Engineer: The target is the phosphatidylglycerol/phosphatidylinositol transfer protein from Pyricularia oryzae: DHKIPGESPLKLCDGDHKDDILKITKVDLSPNPPKAGESLVIKASGDVTQKIEEGAYINLSVKYGLIRLINTKADLCEQIKNVDLECPIDEGKLDIVKSVDLPNEIPPGKYTVFADVYTKDNKKISCLTAEVRFERNSIATPWGDL

The starting design is a 67-residue minibinder: SSLSEEEEALFRMFASAKGFGLWEFPDFRRQRIAFLERQLRRHREEGLEMTPEQVRKMERMLRELQQ

How does it sit?

Analyst: Every structure and binding outcome here is predicted, and none is measured. The binder's first helix lies across target Y64, L69 and the loop from P103 to P107. The following loop and second helix meet the target strand around R68 to T72, while the first and third helices share target W143 and L146.

Engineer: Describe the change in predicted affinity from M to I at position 13, S to V at 16 and A to G at 17.

Analyst: Predicted affinity rises slightly, and this becomes the working design. In the first helix, I13 keeps methionine's contacts with target L69 and P107 and adds Y64 and Y111, so its branched shape may suit that hydrophobic patch. V16 only grazes target E105, where serine packed, and position 17 makes no lasting contact either way. No replacement can take sole credit.

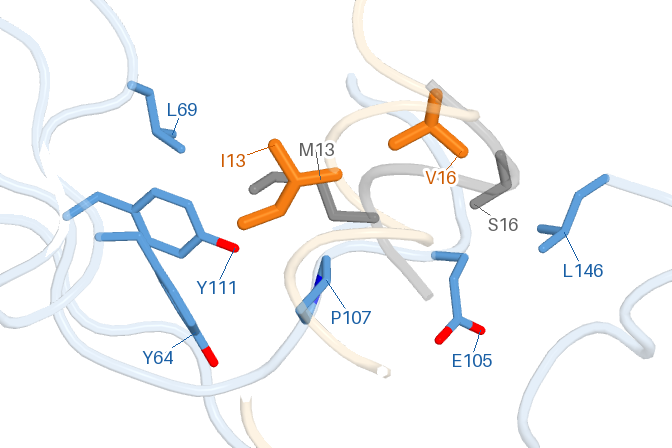
M to I at 13 and S to V at 16 near target Y64, L69, E105 and P107, with old side chains gray, new ones orange and target residues blue. In every panel, a dashed line is a polar contact in that particular model; only those that persist from model to model count as bonds in the text.

Engineer: Could R to Q at position 12 boost binding?

Analyst: No, it is predicted to reduce binding. This first-helix arginine forms a salt bridge with target E105, hydrogen-bonds to the T141 backbone and touches L146. Shorter, neutral glutamine may not span those partners, though its pose is uncertain.

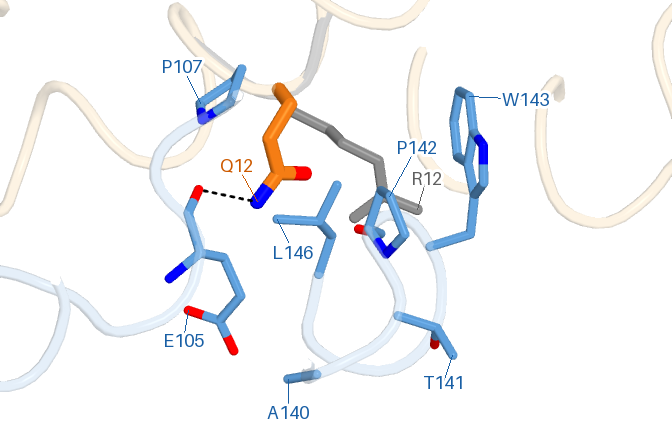
R to Q at 12, with target E105, T141 and L146.

Engineer: Tell me plainly whether Q to F at position 54 helps or harms.

Analyst: It harms predicted binding. Q54, in the third helix, rests against target W143. A rigid ring may fit poorly there, but no reliable pose supports that inference.

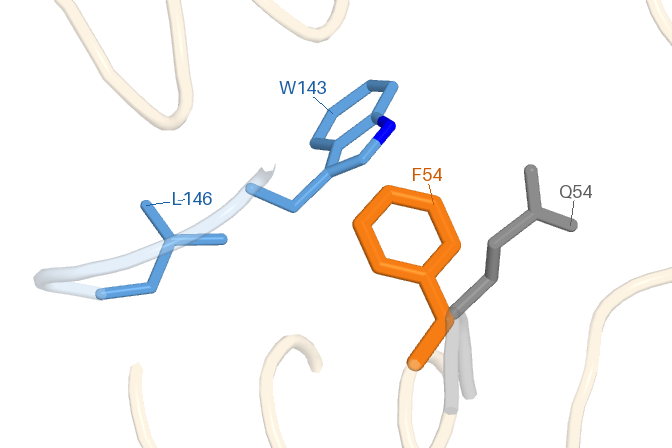
Q to F at 54, with target W143 and L146.

Engineer: Explain briefly how E to V at position 6 changes binding.

Analyst: It erodes predicted binding. E6 lies against target I67, and the new design cannot be placed reliably. Valine is shorter and less suited to helices, but the cause remains open.

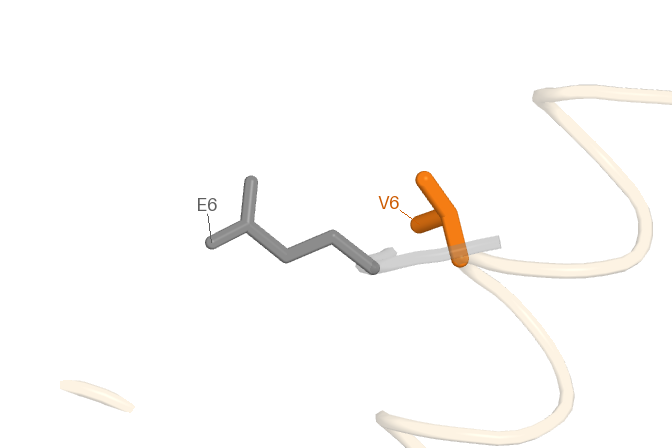
E to V at 6, with the old binder laid onto the new pose.

Engineer: Is V to H at position 16, with Q to Y at 31, an upgrade or a downgrade?

Analyst: A large predicted downgrade. V16 only brushes target E105, while Q31, in the second helix, hydrogen-bonds to the backbone of target R68 and L69. Losing those bonds could matter, but the new pose is unresolved and either replacement could be responsible.

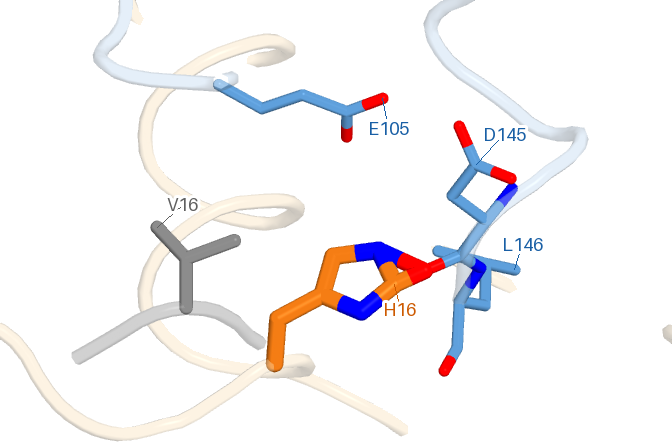
V to H at 16, with target E105, D145 and L146.

Engineer: What happens to predicted affinity with E to T at position 5 and Q to T at 54?

Analyst: It holds steady, so the working design stays. Neither residue at 5 has a stable contact here, and the shorter T54 scarcely reaches target W143. Binder R12 gains packing on W143 but loses its salt bridge, so the changes may offset each other.

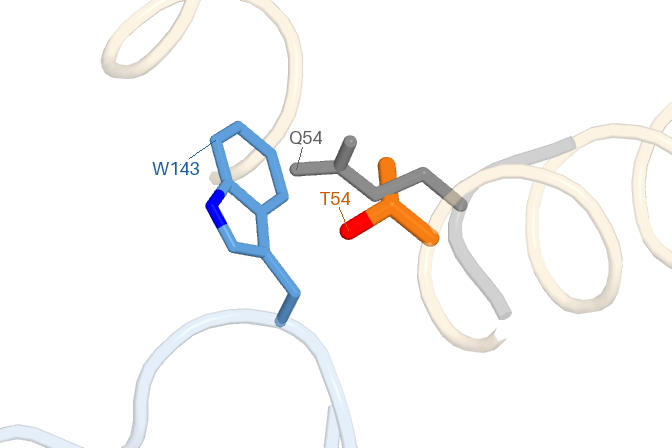
Q to T at 54, with target W143.

Engineer: Could E to F at position 6 and F to E at 20 strengthen binding?

Analyst: No, predicted binding drops sharply, with no dependable pose. E6 touches target I67, and F20 covers target P103 and I106. A charge on that nonpolar patch is plausibly costly, though position 6 may contribute too.

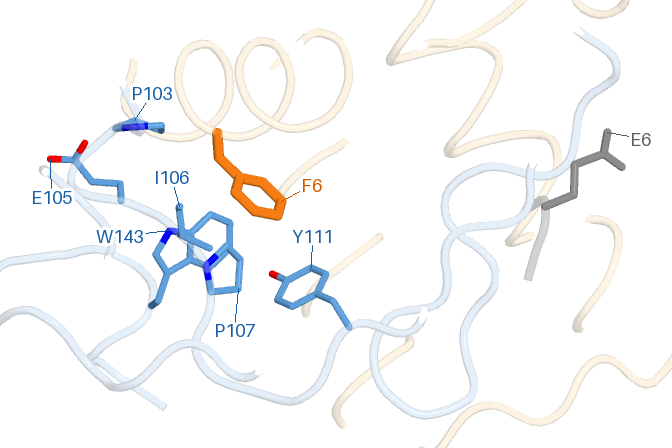
E to F at 6, with the old binder laid onto the new pose and target P103, I106, P107 and W143 drawn.

Engineer: Do G to K at position 19 and Q to R at 31 help or harm?

Analyst: They help predicted binding, and both enter the working design. Where glycine had no steady contact, K19 reaches from the first helix to target P103 and pairs with negatively charged E105, which binder R12 releases. R31 packs against target R68 and L69, keeping the backbone bond to R68 alone. Either replacement could supply the gain.

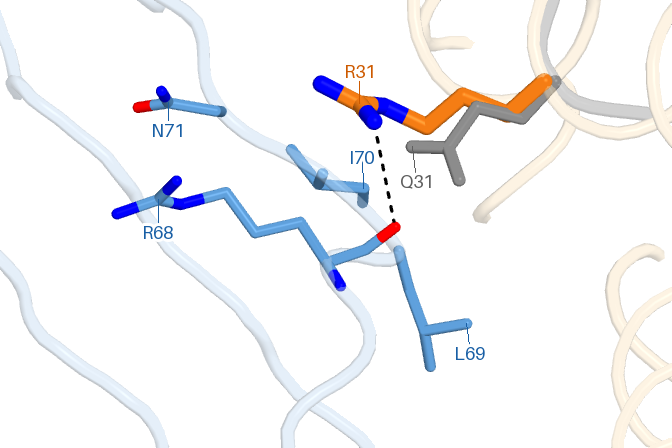
Q to R at 31, with target R68, L69, I70 and N71.

Engineer: How do L to W at position 3, E to R at 6 and I to Y at 13 change binding?

Analyst: They severely erode predicted binding. L3, in the opening loop, touches target W143, E6 meets target I67, and I13 nestles among target Y64, L69, P107 and Y111. Larger side chains may crowd these sites, but no trustworthy pose shows how.

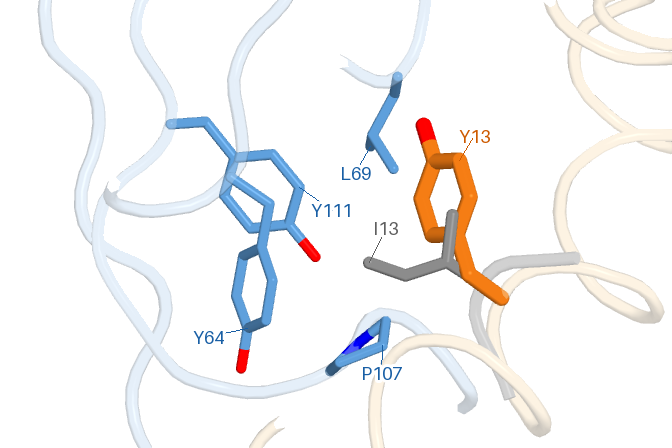
I to Y at 13, with target Y64, L69, P107 and Y111.

Engineer: Upgrade or downgrade: R to V at position 12, D to T at 27 and E to V at 53?

Analyst: A predicted downgrade. V12 gains packing but loses arginine's bond to the target T141 backbone, and V53 loses glutamate's bond to target G144. T27 keeps the bond to target N71 and adds packing nearby. The extra nonpolar contact apparently fails to repay the combined losses.

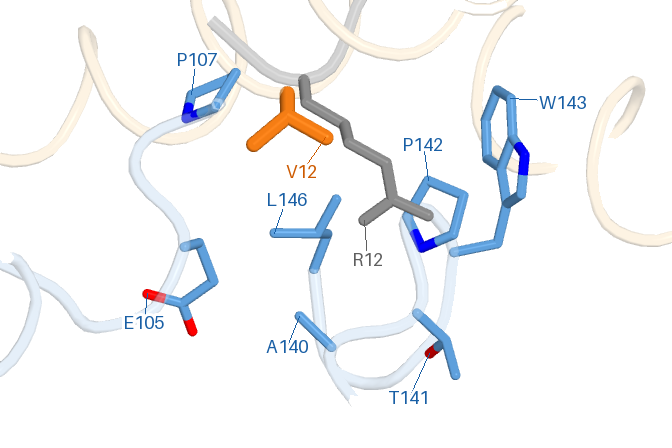
R to V at 12, with target E105, P107, T141, P142 and L146.

Engineer: Describe the effect of I to M at position 13 and R to Y at 31.

Analyst: Predicted affinity falls. M13 retains target L69 and P107 but gives up Y64 and Y111. Y31 leaves target R68 and L69 for I67, losing the backbone bond. The binder also shifts, making blame hard to assign.

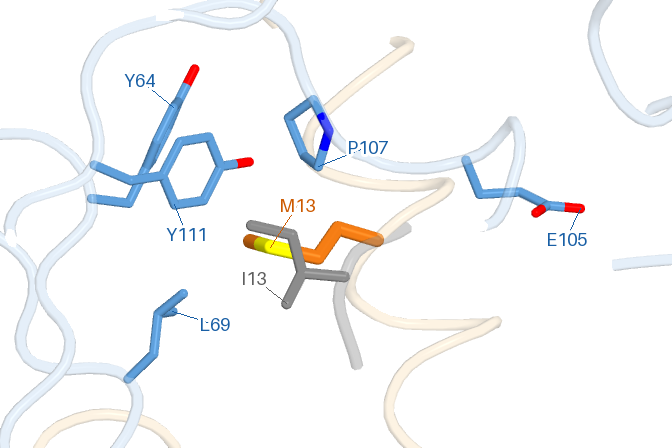
I to M at 13, with target Y64, L69, P107 and Y111.

Engineer: Could E to L at position 53 and Q to I at 54 boost binding?

Analyst: No, binding is expected to stay level, and neither is kept. L53 trades a backbone bond to target G144 for packing on W143 and G144. I54 touches target W143 as glutamine did, while binder L3 loses its packing and E8 its hydrogen bond there.

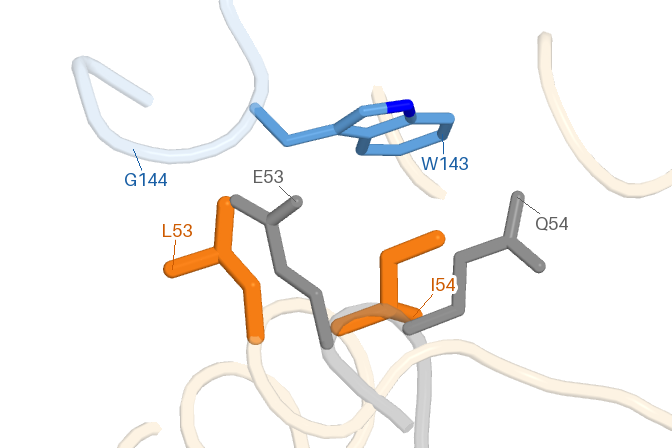
E to L at 53 and Q to I at 54, with target W143 and G144.

Engineer: Tell me whether V to Y at position 16 and F to N at 25 help or harm.

Analyst: They harm modelled binding. Y16 keeps target E105 and adds L146 and a hydrogen bond to T141. However, F25 in the binder's loop spans target L60, I70 and Q79, whereas N25 reaches only I70, and binder F28 loses its strand packing. That lost hydrophobic cover may outweigh the gains.

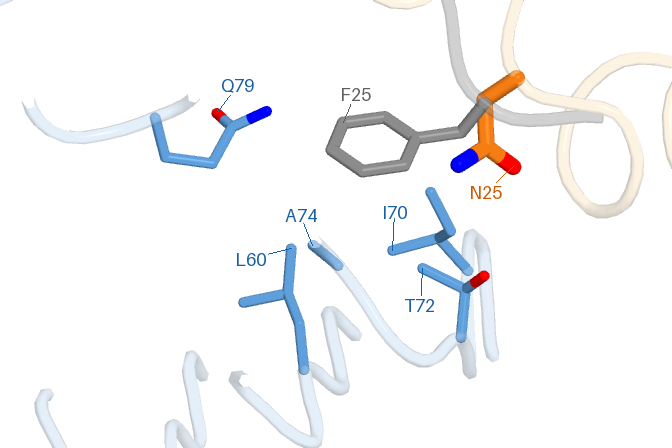
F to N at 25, with target L60, I70 and Q79.

Engineer: Explain how E to N at position 8, F to V at 11 and I to F at 13 change binding.

Analyst: They weaken predicted binding. N8 still hydrogen-bonds to target W143, and F13 keeps isoleucine's partners, but the smaller V11 loses target L146. Binder R12 changes partners and F28 loses target L69, so the cost may be spread around.

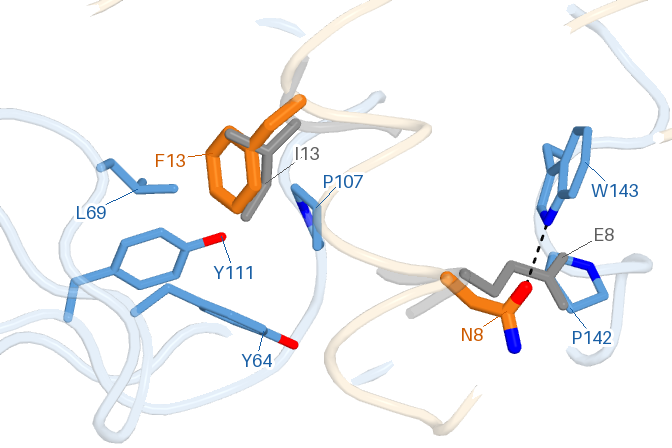
I to F at 13 and E to N at 8, with target Y64, L69, Y111 and W143.

Engineer: Is D to E at position 27, with R to A at 31, an upgrade or a downgrade?

Analyst: A downgrade in predicted binding. The longer E27 bonds to target T72 instead of the N71 backbone, and A31 loses arginine's hold on target R68 and L69. Together they probably loosen the second helix from the strand.

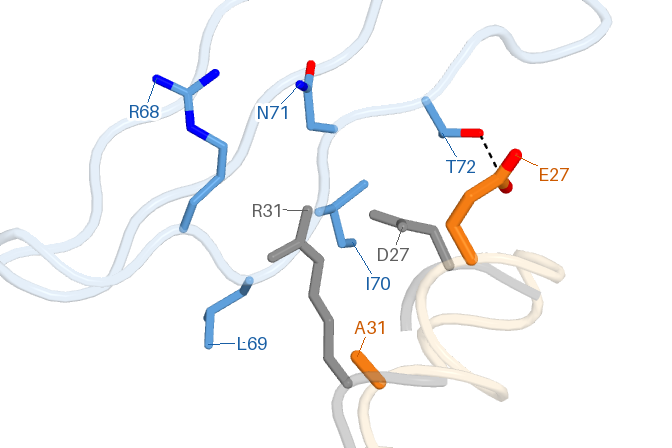
D to E at 27 and R to A at 31, with target R68, L69, N71 and T72.

Engineer: How does predicted affinity respond to F to M at position 20 and Q to M at 54?

Analyst: It holds steady, and the working design is unchanged. M20 keeps target I106 but loses P103, while M54 still meets target W143. Flexible methionine seems tolerated at both sites.

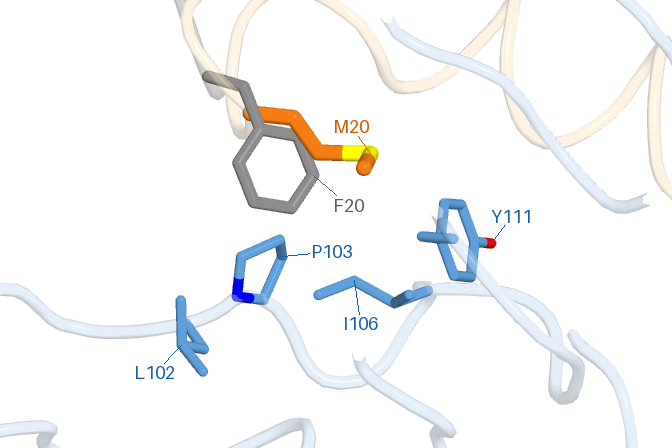
F to M at 20, with target L102, P103 and I106.

Engineer: Could F to L at position 20 and Q to M at 39 boost binding?

Analyst: Yes, predicted binding improves, and both are carried forward. L20 touches target P103 and I106 as phenylalanine did, and binder V16 now reaches P103 too. Position 39, in the second helix, has no steady target contact before or after. Leucine may let the first helix settle closer, but the contacts explain little.

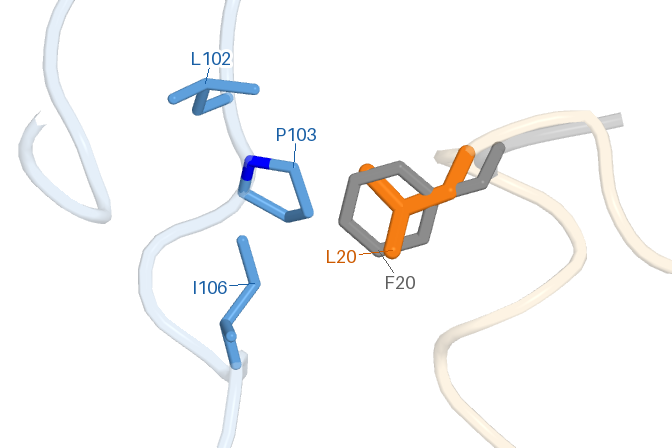
F to L at 20, with target L102, P103 and I106.

Engineer: Does A to V at position 15 help or harm?

Analyst: It helps predicted binding and joins the working design. Alanine hardly reaches target L146, whereas valine packs against it, probably filling a small hydrophobic gap beside the first helix. Binder V16 also gains target I106, and binder R60 bonds to the L146 backbone.

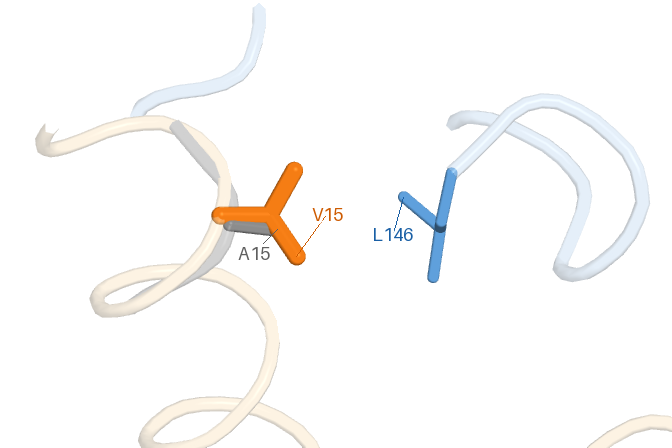
A to V at 15, with target L146.

Engineer: How do K to Y at position 19 and E to L at 53 change binding?

Analyst: They leave predicted binding about as is, so neither is adopted. Y19 keeps target P103 without the E105 salt bridge, and L53 keeps target W143 and G144 without the backbone bond. New packing elsewhere, including binder F25 on target A74, may compensate.

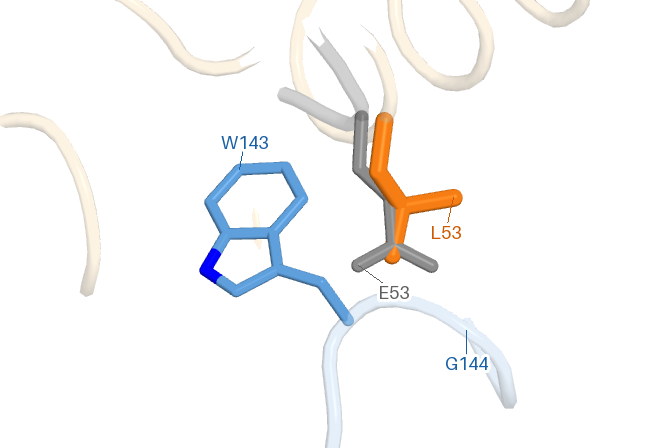
E to L at 53, with target W143 and G144.

Engineer: Which design is best overall?

Analyst: The working design carrying I13, V15, V16, G17, K19, L20, R31 and M39. It has a confidently modelled interface and is predicted to bind far better than the start: SSLSEEEEALFRIFVVGKKLGLWEFPDFRRRRIAFLERMLRRHREEGLEMTPEQVRKMERMLRELQQ

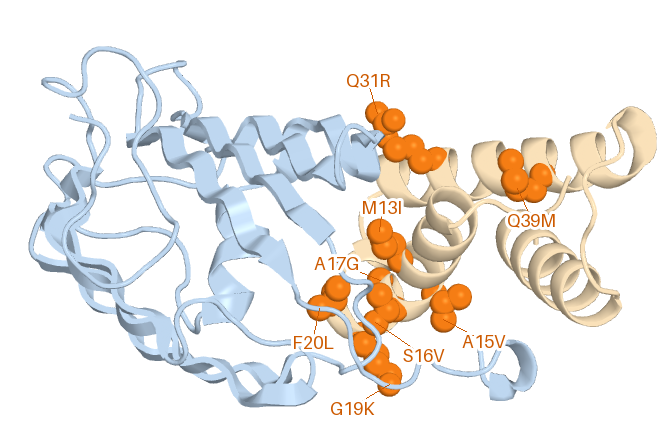
The final complex, with the target pale blue, the binder pale orange and side chains that differ from the start as orange spheres.

Engineer: What does this target want from a binder?

Analyst: The predictions favor moderately sized hydrophobic side chains along the first helix: I13 among target Y64, L69, P107 and Y111, L20 on target P103 and I106, and V15 against target L146. Only V15's benefit is isolated. They also favor keeping aromatic F11 beside target W143 and L146, and F25 and F28 over the strands.

Among polar residues, they favor R12, D27 and R31, which bond to the backbone of target T141, N71 and R68 respectively. K19 complements target E105, though that salt bridge appears dispensable, and binder positions 53 and 54 tolerate several aliphatic replacements without predicted gain.

The predictions argue against valine at 6, glutamine at 12 and phenylalanine at 54. Less certainly, because these come with other replacements, they disfavor aromatic rings at 13 or 31, a negative charge at 20 and a small polar residue at 25.